Client: A loop histidine sits in this site on the ferredoxin subunit of bacterial methanesulfonate monooxygenase. How does my antibody Fv meet it?

The target: MSWTYLCDAADVAPNSLKLVDANDIRVVVANYGSGFRAIPPICPHMEEPLDESGVIANCVLTCTKHLWAWNLISLELLGETEKPLKTYELKEEDGKLLAFIAEELTYDFEEEDDMDDDFFSKS

The starting design: VH: QVQLVQSGAEVKKPGASVKVSCKASGYTFTKYYLHWVRQAPGQGLEWMGYIRDSTGKTKYNEKFKGKATMTSDTSASTAYMELSSLRSDDTAVYYCARPHRKDAYFGYWGQGTTVTVSS VL: DIVMTQSPSTLSASVGDRVTITCKASQSGFSILAWYQQKPGKAPKLLISDASKLKSGVPSRFSGSGSGTEFTLTISSLQPDDFATYFCQQMWFFLRTFGQGTKLEIK

Backbone model:
Amino acid sequence: MSWTYLCDAADVAPNSLKLVDANDIRVVVANYGSGFRAIPPICPHMEEPLDESGVIANCVLTCTKHLWAWNLISLELLGETEKPLKTYELKEEDGKLLAFIAEELTYDFEEEDDMDDDFFSKS
Amino acid sequence: QVQLVQSGAEVKKPGASVKVSCKASGYTFTKYYLHWVRQAPGQGLEWMGYIRDSTGKTKYNEKFKGKATMTSDTSASTAYMELSSLRSDDTAVYYCARPHRKDAYFGYWGQGTTVTVSS
Amino acid sequence: DIVMTQSPSTLSASVGDRVTITCKASQSGFSILAWYQQKPGKAPKLLISDASKLKSGVPSRFSGSGSGTEFTLTISSLQPDDFATYFCQQMWFFLRTFGQGTKLEIK
């Protein structure tokens, strides 16, 4: 794998996320205003699609389901966040964003043995 | 079925301390945060903080730093909140609450523990 | 810090009325807002998540709407079981903030 075209930088508005397909690998491009990140498309917590549940403000990406959050400049874990955000190496050439994709970045998730039900709260 | 069962009501004098318990059942205790919420008489709800039951990691609302201490006992599936140096304005109902697995909203609540501090 | 302000603080209404409760955030943020119902001596009960998603078993006369800084809870035809106190809750980064509550009373 080598440097792979993702999208034009102008296609991703400030404080937005864009899902792209880079040679059958799905990548999310995050524009945090002063820069870009290329990241796996799902939240490391529980497989939430970040192009849908993710929001960016003050250079912080937040997955709105459980409020896991990362500083997109430093990659620091914020609040209740327990796993680092994986990133692809990214560069901009002539208004194009490219990522170095040696392999698809994925997360390991624990087995789900609990079930929620809104009716469990009988009291 | 998820249940959070709290310890009984407490009457304390100013300057004492109290430790409220919240026993969890019906789910894997160590996979979740437990939160504490207080409600003074006739007042609204105030978020006090949380504890990560597997690690003991805590986060407190600034208002309650130094007043509340949250701990857990994973072998008993029980979370605790201790209030120190009690004053009359600590009189409240104290709830434990757990978020849903699928989102961050409080789907499960304990029955509440009334703490009365009388001078 | 985000302040959540509910209005009105108390609302008197009759069975069958349409009622609306408003929750206003001091800053624009995410649509990460819930509504809870609380009856005297009971723990709060979650009604609505994500501003507008009814939880299973909540009657369809309840609805939520709003985004940004303003959110509403509407009961389309008030029933006797609906007389309670209602709280909004939002999350900002890591903090959870409740509105001060709206008490819905029988007129």

Consultant: With each chain numbered sequentially, that is target H66, which hydrogen-bonds to the backbone of CDR-H3. VH R52 and VL R96 form salt bridges with target E82 and E80, while hydrophobic VL residues cover target V55, T64 and L67. Every structure and binding outcome here is a computational prediction, not a measurement.

Client: How would you characterise binding after VL K55R?

Consultant: Predicted to be unchanged. Either side chain at this CDR-L2 position only grazes target D118. The starting design remains the reference, the best so far, on which each new variant builds.

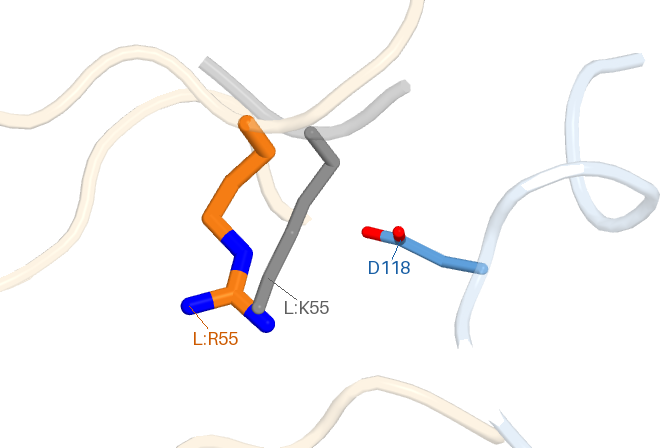
VL K55R near target D118, with the old side chain gray, the new one orange and the target blue. Here and below, any dashes link polar atoms that lie close in one sampled model; the text goes by what most predictions agree on, which may be fewer bonds.

Client: Is binding up, down or flat after VH P99R?

Consultant: Up, by prediction. The CDR-H3 proline has no stable target contact, whereas arginine lies against target H66. Its reach may explain the gain, though removing proline could also relax the loop. This becomes the reference.

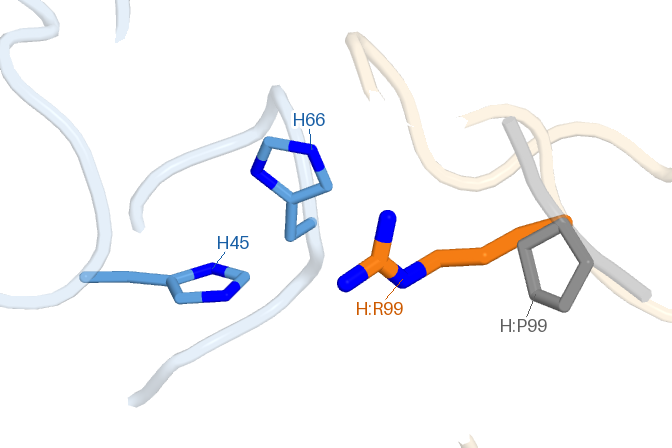
VH P99R with target H45 and H66.

Client: What does VH F106W do to the strength of the complex?

Consultant: It is predicted to strengthen it, and is carried forward. Neither ring at this CDR-H3 position consistently touches the target. Elsewhere, VH T28 gains a hydrogen bond to target D114 and VH K31 loses a salt bridge, which leaves the improvement without a clear explanation.

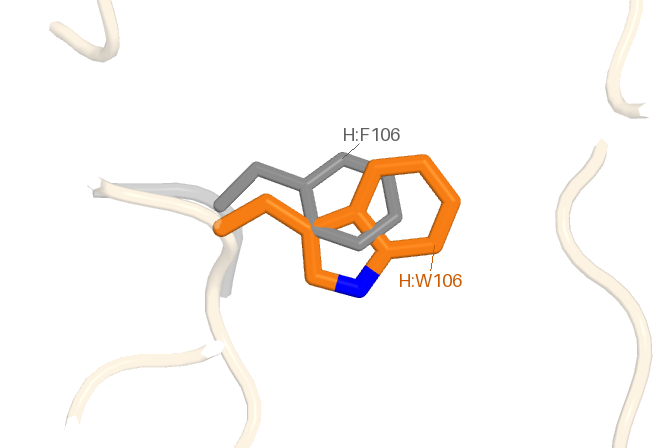
VH F106W, with no target residue near enough to draw.

Client: True or false: VH Y32R makes a weaker binder.

Consultant: True, much weaker in the prediction, so it is dropped. The CDR-H1 tyrosine rests on target D114 and hydrogen-bonds to it. Arginine might seem a natural partner for aspartate, but the variant cannot be placed reliably, so its contacts are unknown.

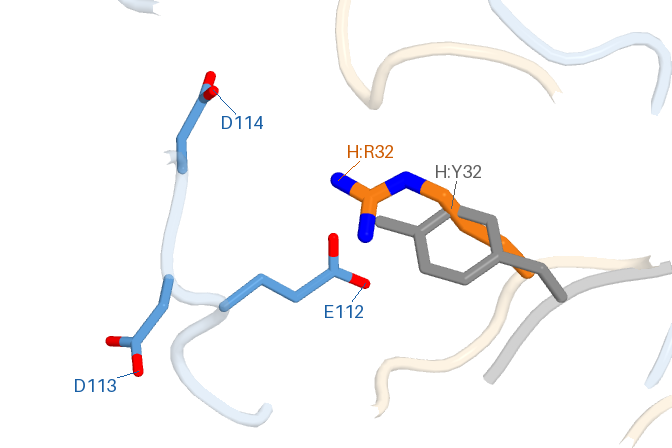
VH Y32R with target E112, D113 and D114.

Client: Would VH K102S bind any differently from the reference?

Consultant: No, essentially the same is predicted, and the reference stays. This CDR-H3 lysine bonds to target H66 and D116 through its backbone. Serine loses the H66 link but adds a side-chain hydrogen bond to D116. With other contacts coming and going, the changes apparently balance.

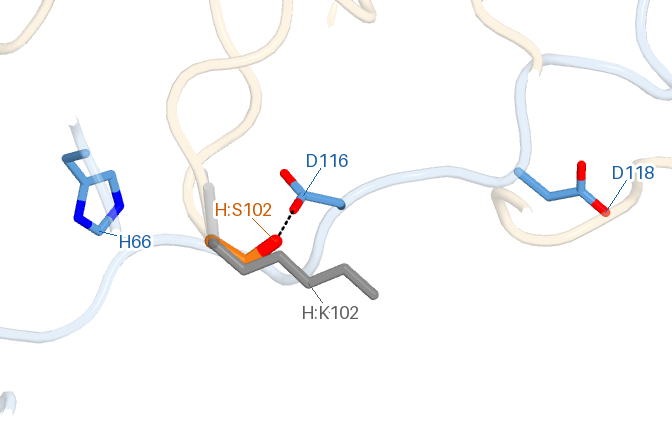
VH K102S with target H66, D116 and D118.

Client: What is the outcome of VH Y108S?

Consultant: Severely impaired binding is predicted, so tyrosine stays. From the end of CDR-H3, it hydrogen-bonds to target D116 and the D117 backbone. Serine is probably too short to substitute, though the variant yields no trustworthy structure to confirm that.

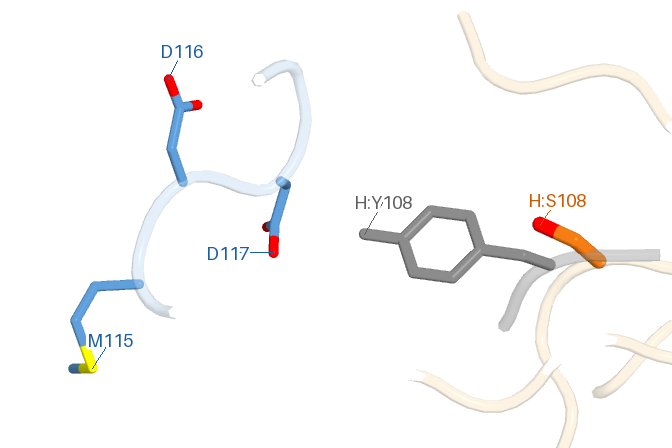
VH Y108S with target M115, D116 and D117.

Client: Up, down or flat for VL K55L?

Consultant: Flat, as computed, and not adopted. Neither lysine nor leucine holds a target contact here. Together with the arginine variant, that suggests charge matters little at this position.

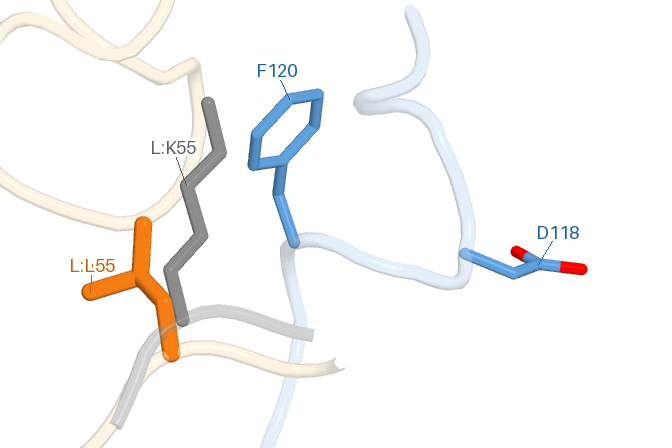
VL K55L with target D118 and F120.

Client: How does VH K102I affect the complex's strength?

Consultant: Nothing notable is predicted. Isoleucine preserves the backbone bonds to target H66 and D116 and adds packing against target F119. That extra hydrophobic contact brings no evident benefit, and the reference stands.

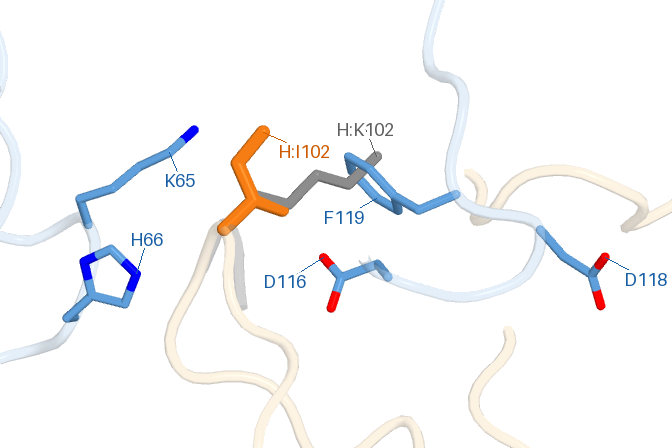
VH K102I with target H66, D116 and F119.

Client: Is it true that VH Y108L weakens binding?

Consultant: Yes, predicted binding falls sharply, and the mutation is discarded. Leucine loses the tyrosine's hold on target D116 and D117, and the antibody shifts, giving up CDR-H1 hydrogen bonds too. Since neither serine nor leucine substitutes, the position may need both the ring's reach and its hydroxyl.

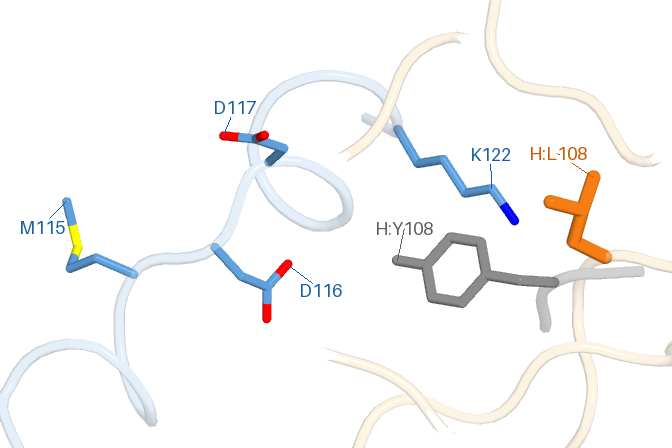
VH Y108L with target M115, D116, D117 and K122.

Client: Would VH K102S, VL W92L and VL F94I together bind any differently?

Consultant: Yes, more strongly by prediction, and all three enter the reference. VH S102 keeps the backbone bond to target H66, though not to D116. In CDR-L3, aliphatic side chains replace aromatics and touch less: VL L92 retains target T62, and VL I94 retains target G79. VH Y50 also gains packing on that glycine. Less bulk may let the antibody settle better, but no single mutation can take the credit, and VH K102S alone is neutral.

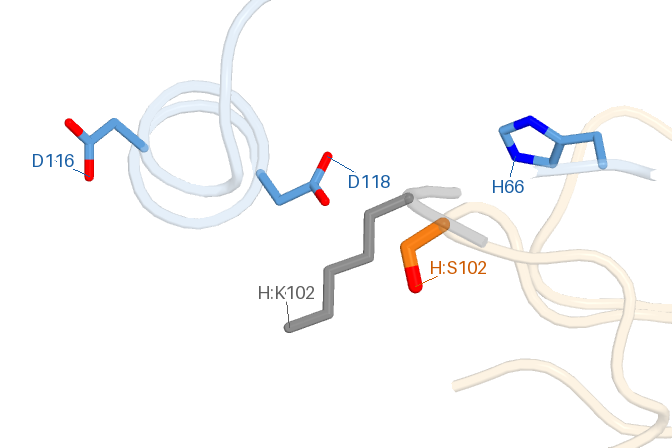
VH K102S with target H66, D116 and D118.

Client: How would you describe the result of VH Y50R with VL I32V and VL R96K?

Consultant: Greatly impaired predicted binding, so none is kept. In CDR-H2, VH R50 still bonds to the target G79 backbone but no longer packs there. VL V32, in CDR-L1, retains target T64 and L67. In CDR-L3, VL K96 loses the salt bridge to target E80 despite keeping its charge. That loss is a plausible cause, but the mutations are not separated.

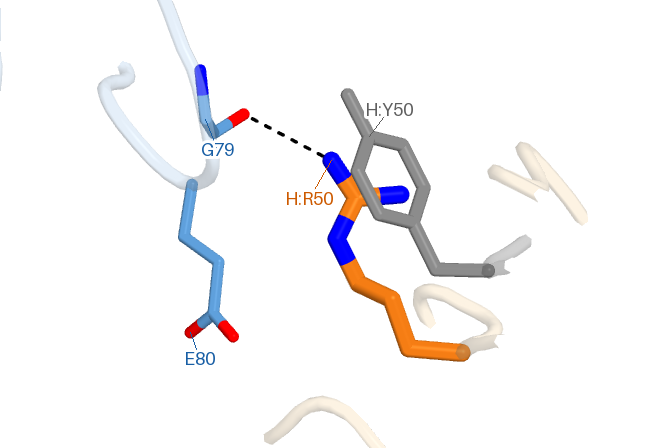
VH Y50R with target G79 and E80.

Client: Does binding rise, fall or hold with VH A104Y?

Consultant: It falls steeply in the model, so alanine stays. This CDR-H3 residue nestles against target H66 and L67, its backbone bonded to that of target K65. Tyrosine reaches further, to target W68 and E80, but the backbone bond disappears and VH R99 leaves H66. The ring probably crowds a spot suited to something small.

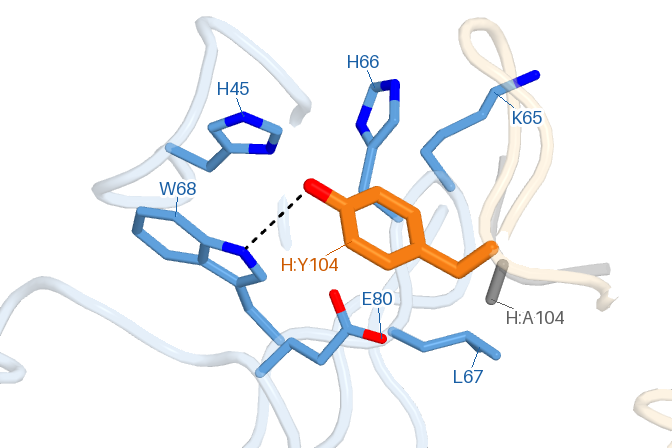
VH A104Y with target K65, H66, L67, W68 and E80.

Client: What do VH Y50L, R99H and R101K together do to the complex?

Consultant: They are predicted to weaken it, and are set aside. VH L50 loses the hydrogen bond to target G79, and VH H99 no longer rests on target H66. In CDR-H3, VH K101 trades target H66 and E112 for D114. The antibody also moves, and the blame cannot be assigned to one mutation.

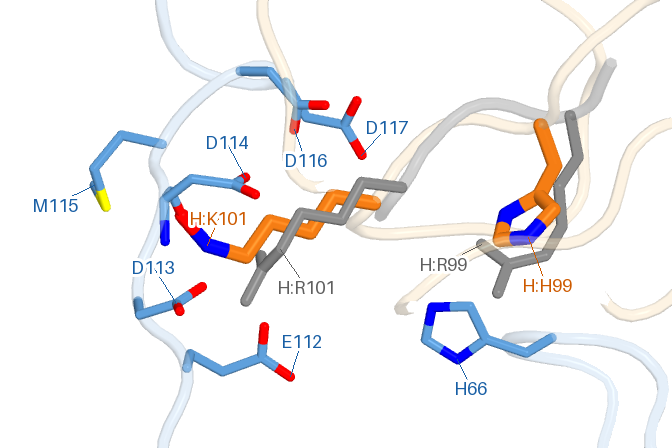
VH R101K and R99H with target H66, E112 and D114.

Client: True or false: VH Y33R weakens the binder.

Consultant: True, and the predicted loss is large, so the reference holds. The CDR-H1 tyrosine lies against target E80 and E82, hydrogen-bonding to the latter. Arginine forms salt bridges with both, yet the antibody shifts and VH Y50, K57 and R99 lose contacts. The new charge pairs seem to come at the expense of the surrounding fit.

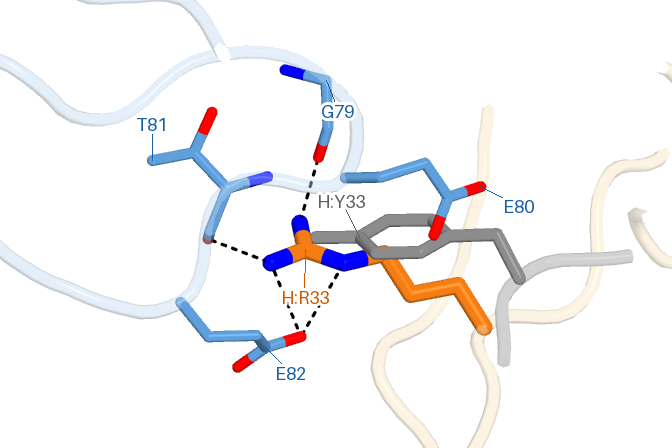
VH Y33R with target G79, E80, T81 and E82.

Client: Would VH S102R change binding relative to the reference?

Consultant: Yes, it is expected to bind more weakly, so serine stays. Arginine only brushes the target, and VH positions 102 and 103 both lose their backbone bonds to target H66. Lysine and isoleucine are tolerated in an earlier reference, so a disturbed loop seems likelier than a simple objection to charge or size.

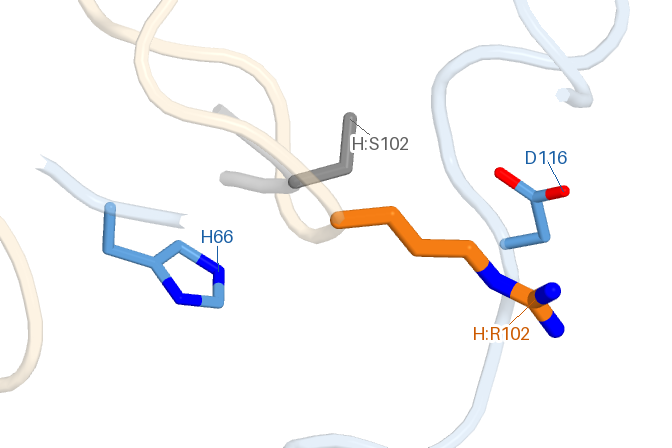
VH S102R with target H66 and D116.

Client: How would you characterise VH R99N?

Consultant: Predicted binding is impaired, and arginine is retained. The shorter asparagine hardly reaches target H66. Proline and histidine also lack that packing, which supports the inference that arginine's reach matters.

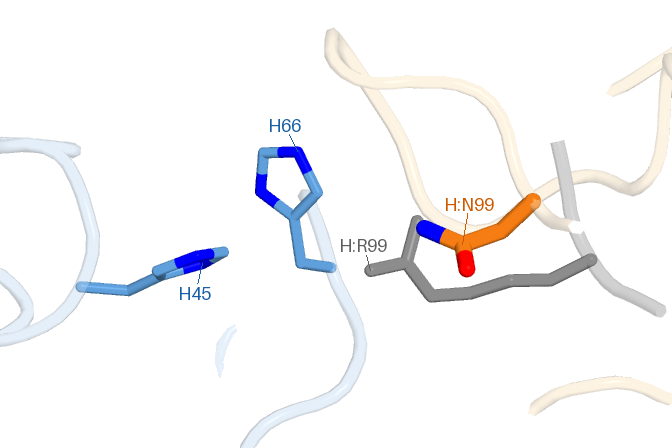
VH R99N with target H45 and H66.

Client: Which design comes out best overall?

Consultant: The one carrying VH P99R, K102S and F106W with VL W92L and F94I. Its predicted binding is far better than the starting design's, with moderate confidence in the modelled interface.

Its sequence: VH: QVQLVQSGAEVKKPGASVKVSCKASGYTFTKYYLHWVRQAPGQGLEWMGYIRDSTGKTKYNEKFKGKATMTSDTSASTAYMELSSLRSDDTAVYYCARRHRSDAYWGYWGQGTTVTVSS VL: DIVMTQSPSTLSASVGDRVTITCKASQSGFSILAWYQQKPGKAPKLLISDASKLKSGVPSRFSGSGSGTEFTLTISSLQPDDFATYFCQQMLFILRTFGQGTKLEIK

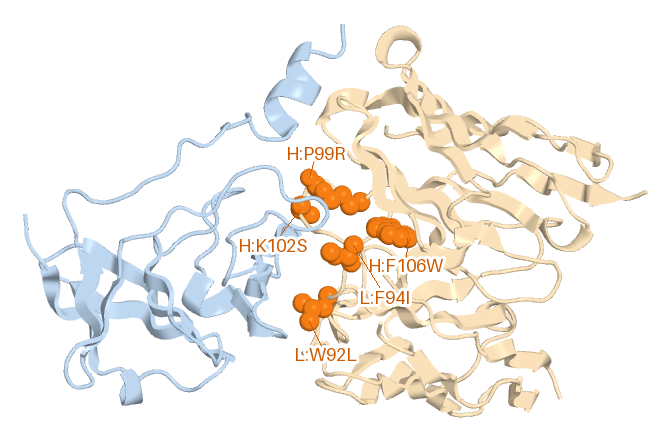
The final complex, with the target pale blue, the binder pale orange and the changed side chains as orange spheres.

Client: So what does this target want from a binder?

Consultant: The predictions favor a CDR-H3 whose backbone bonds to target K65 and H66, with a long arginine at VH 99 and a small alanine at VH 104, while VH R101 pairs with target E112. Around target G79 to E82, they favor tyrosines at VH 33 and 50, alongside salt bridges from VH R52 and VL R96. Hydrophobic VL residues cover target V55, T62 and L67, and aliphatic side chains at VL 92 and 94 do well in combination with VH S102.

They also favor tryptophan at VH 106 and tyrosines at VH 32 and 108, although none is among the final interface contacts. They argue against bulk at VH 104, arginine at VH 102, and swapping the CDR-H1 tyrosines for arginine merely because the target is acidic.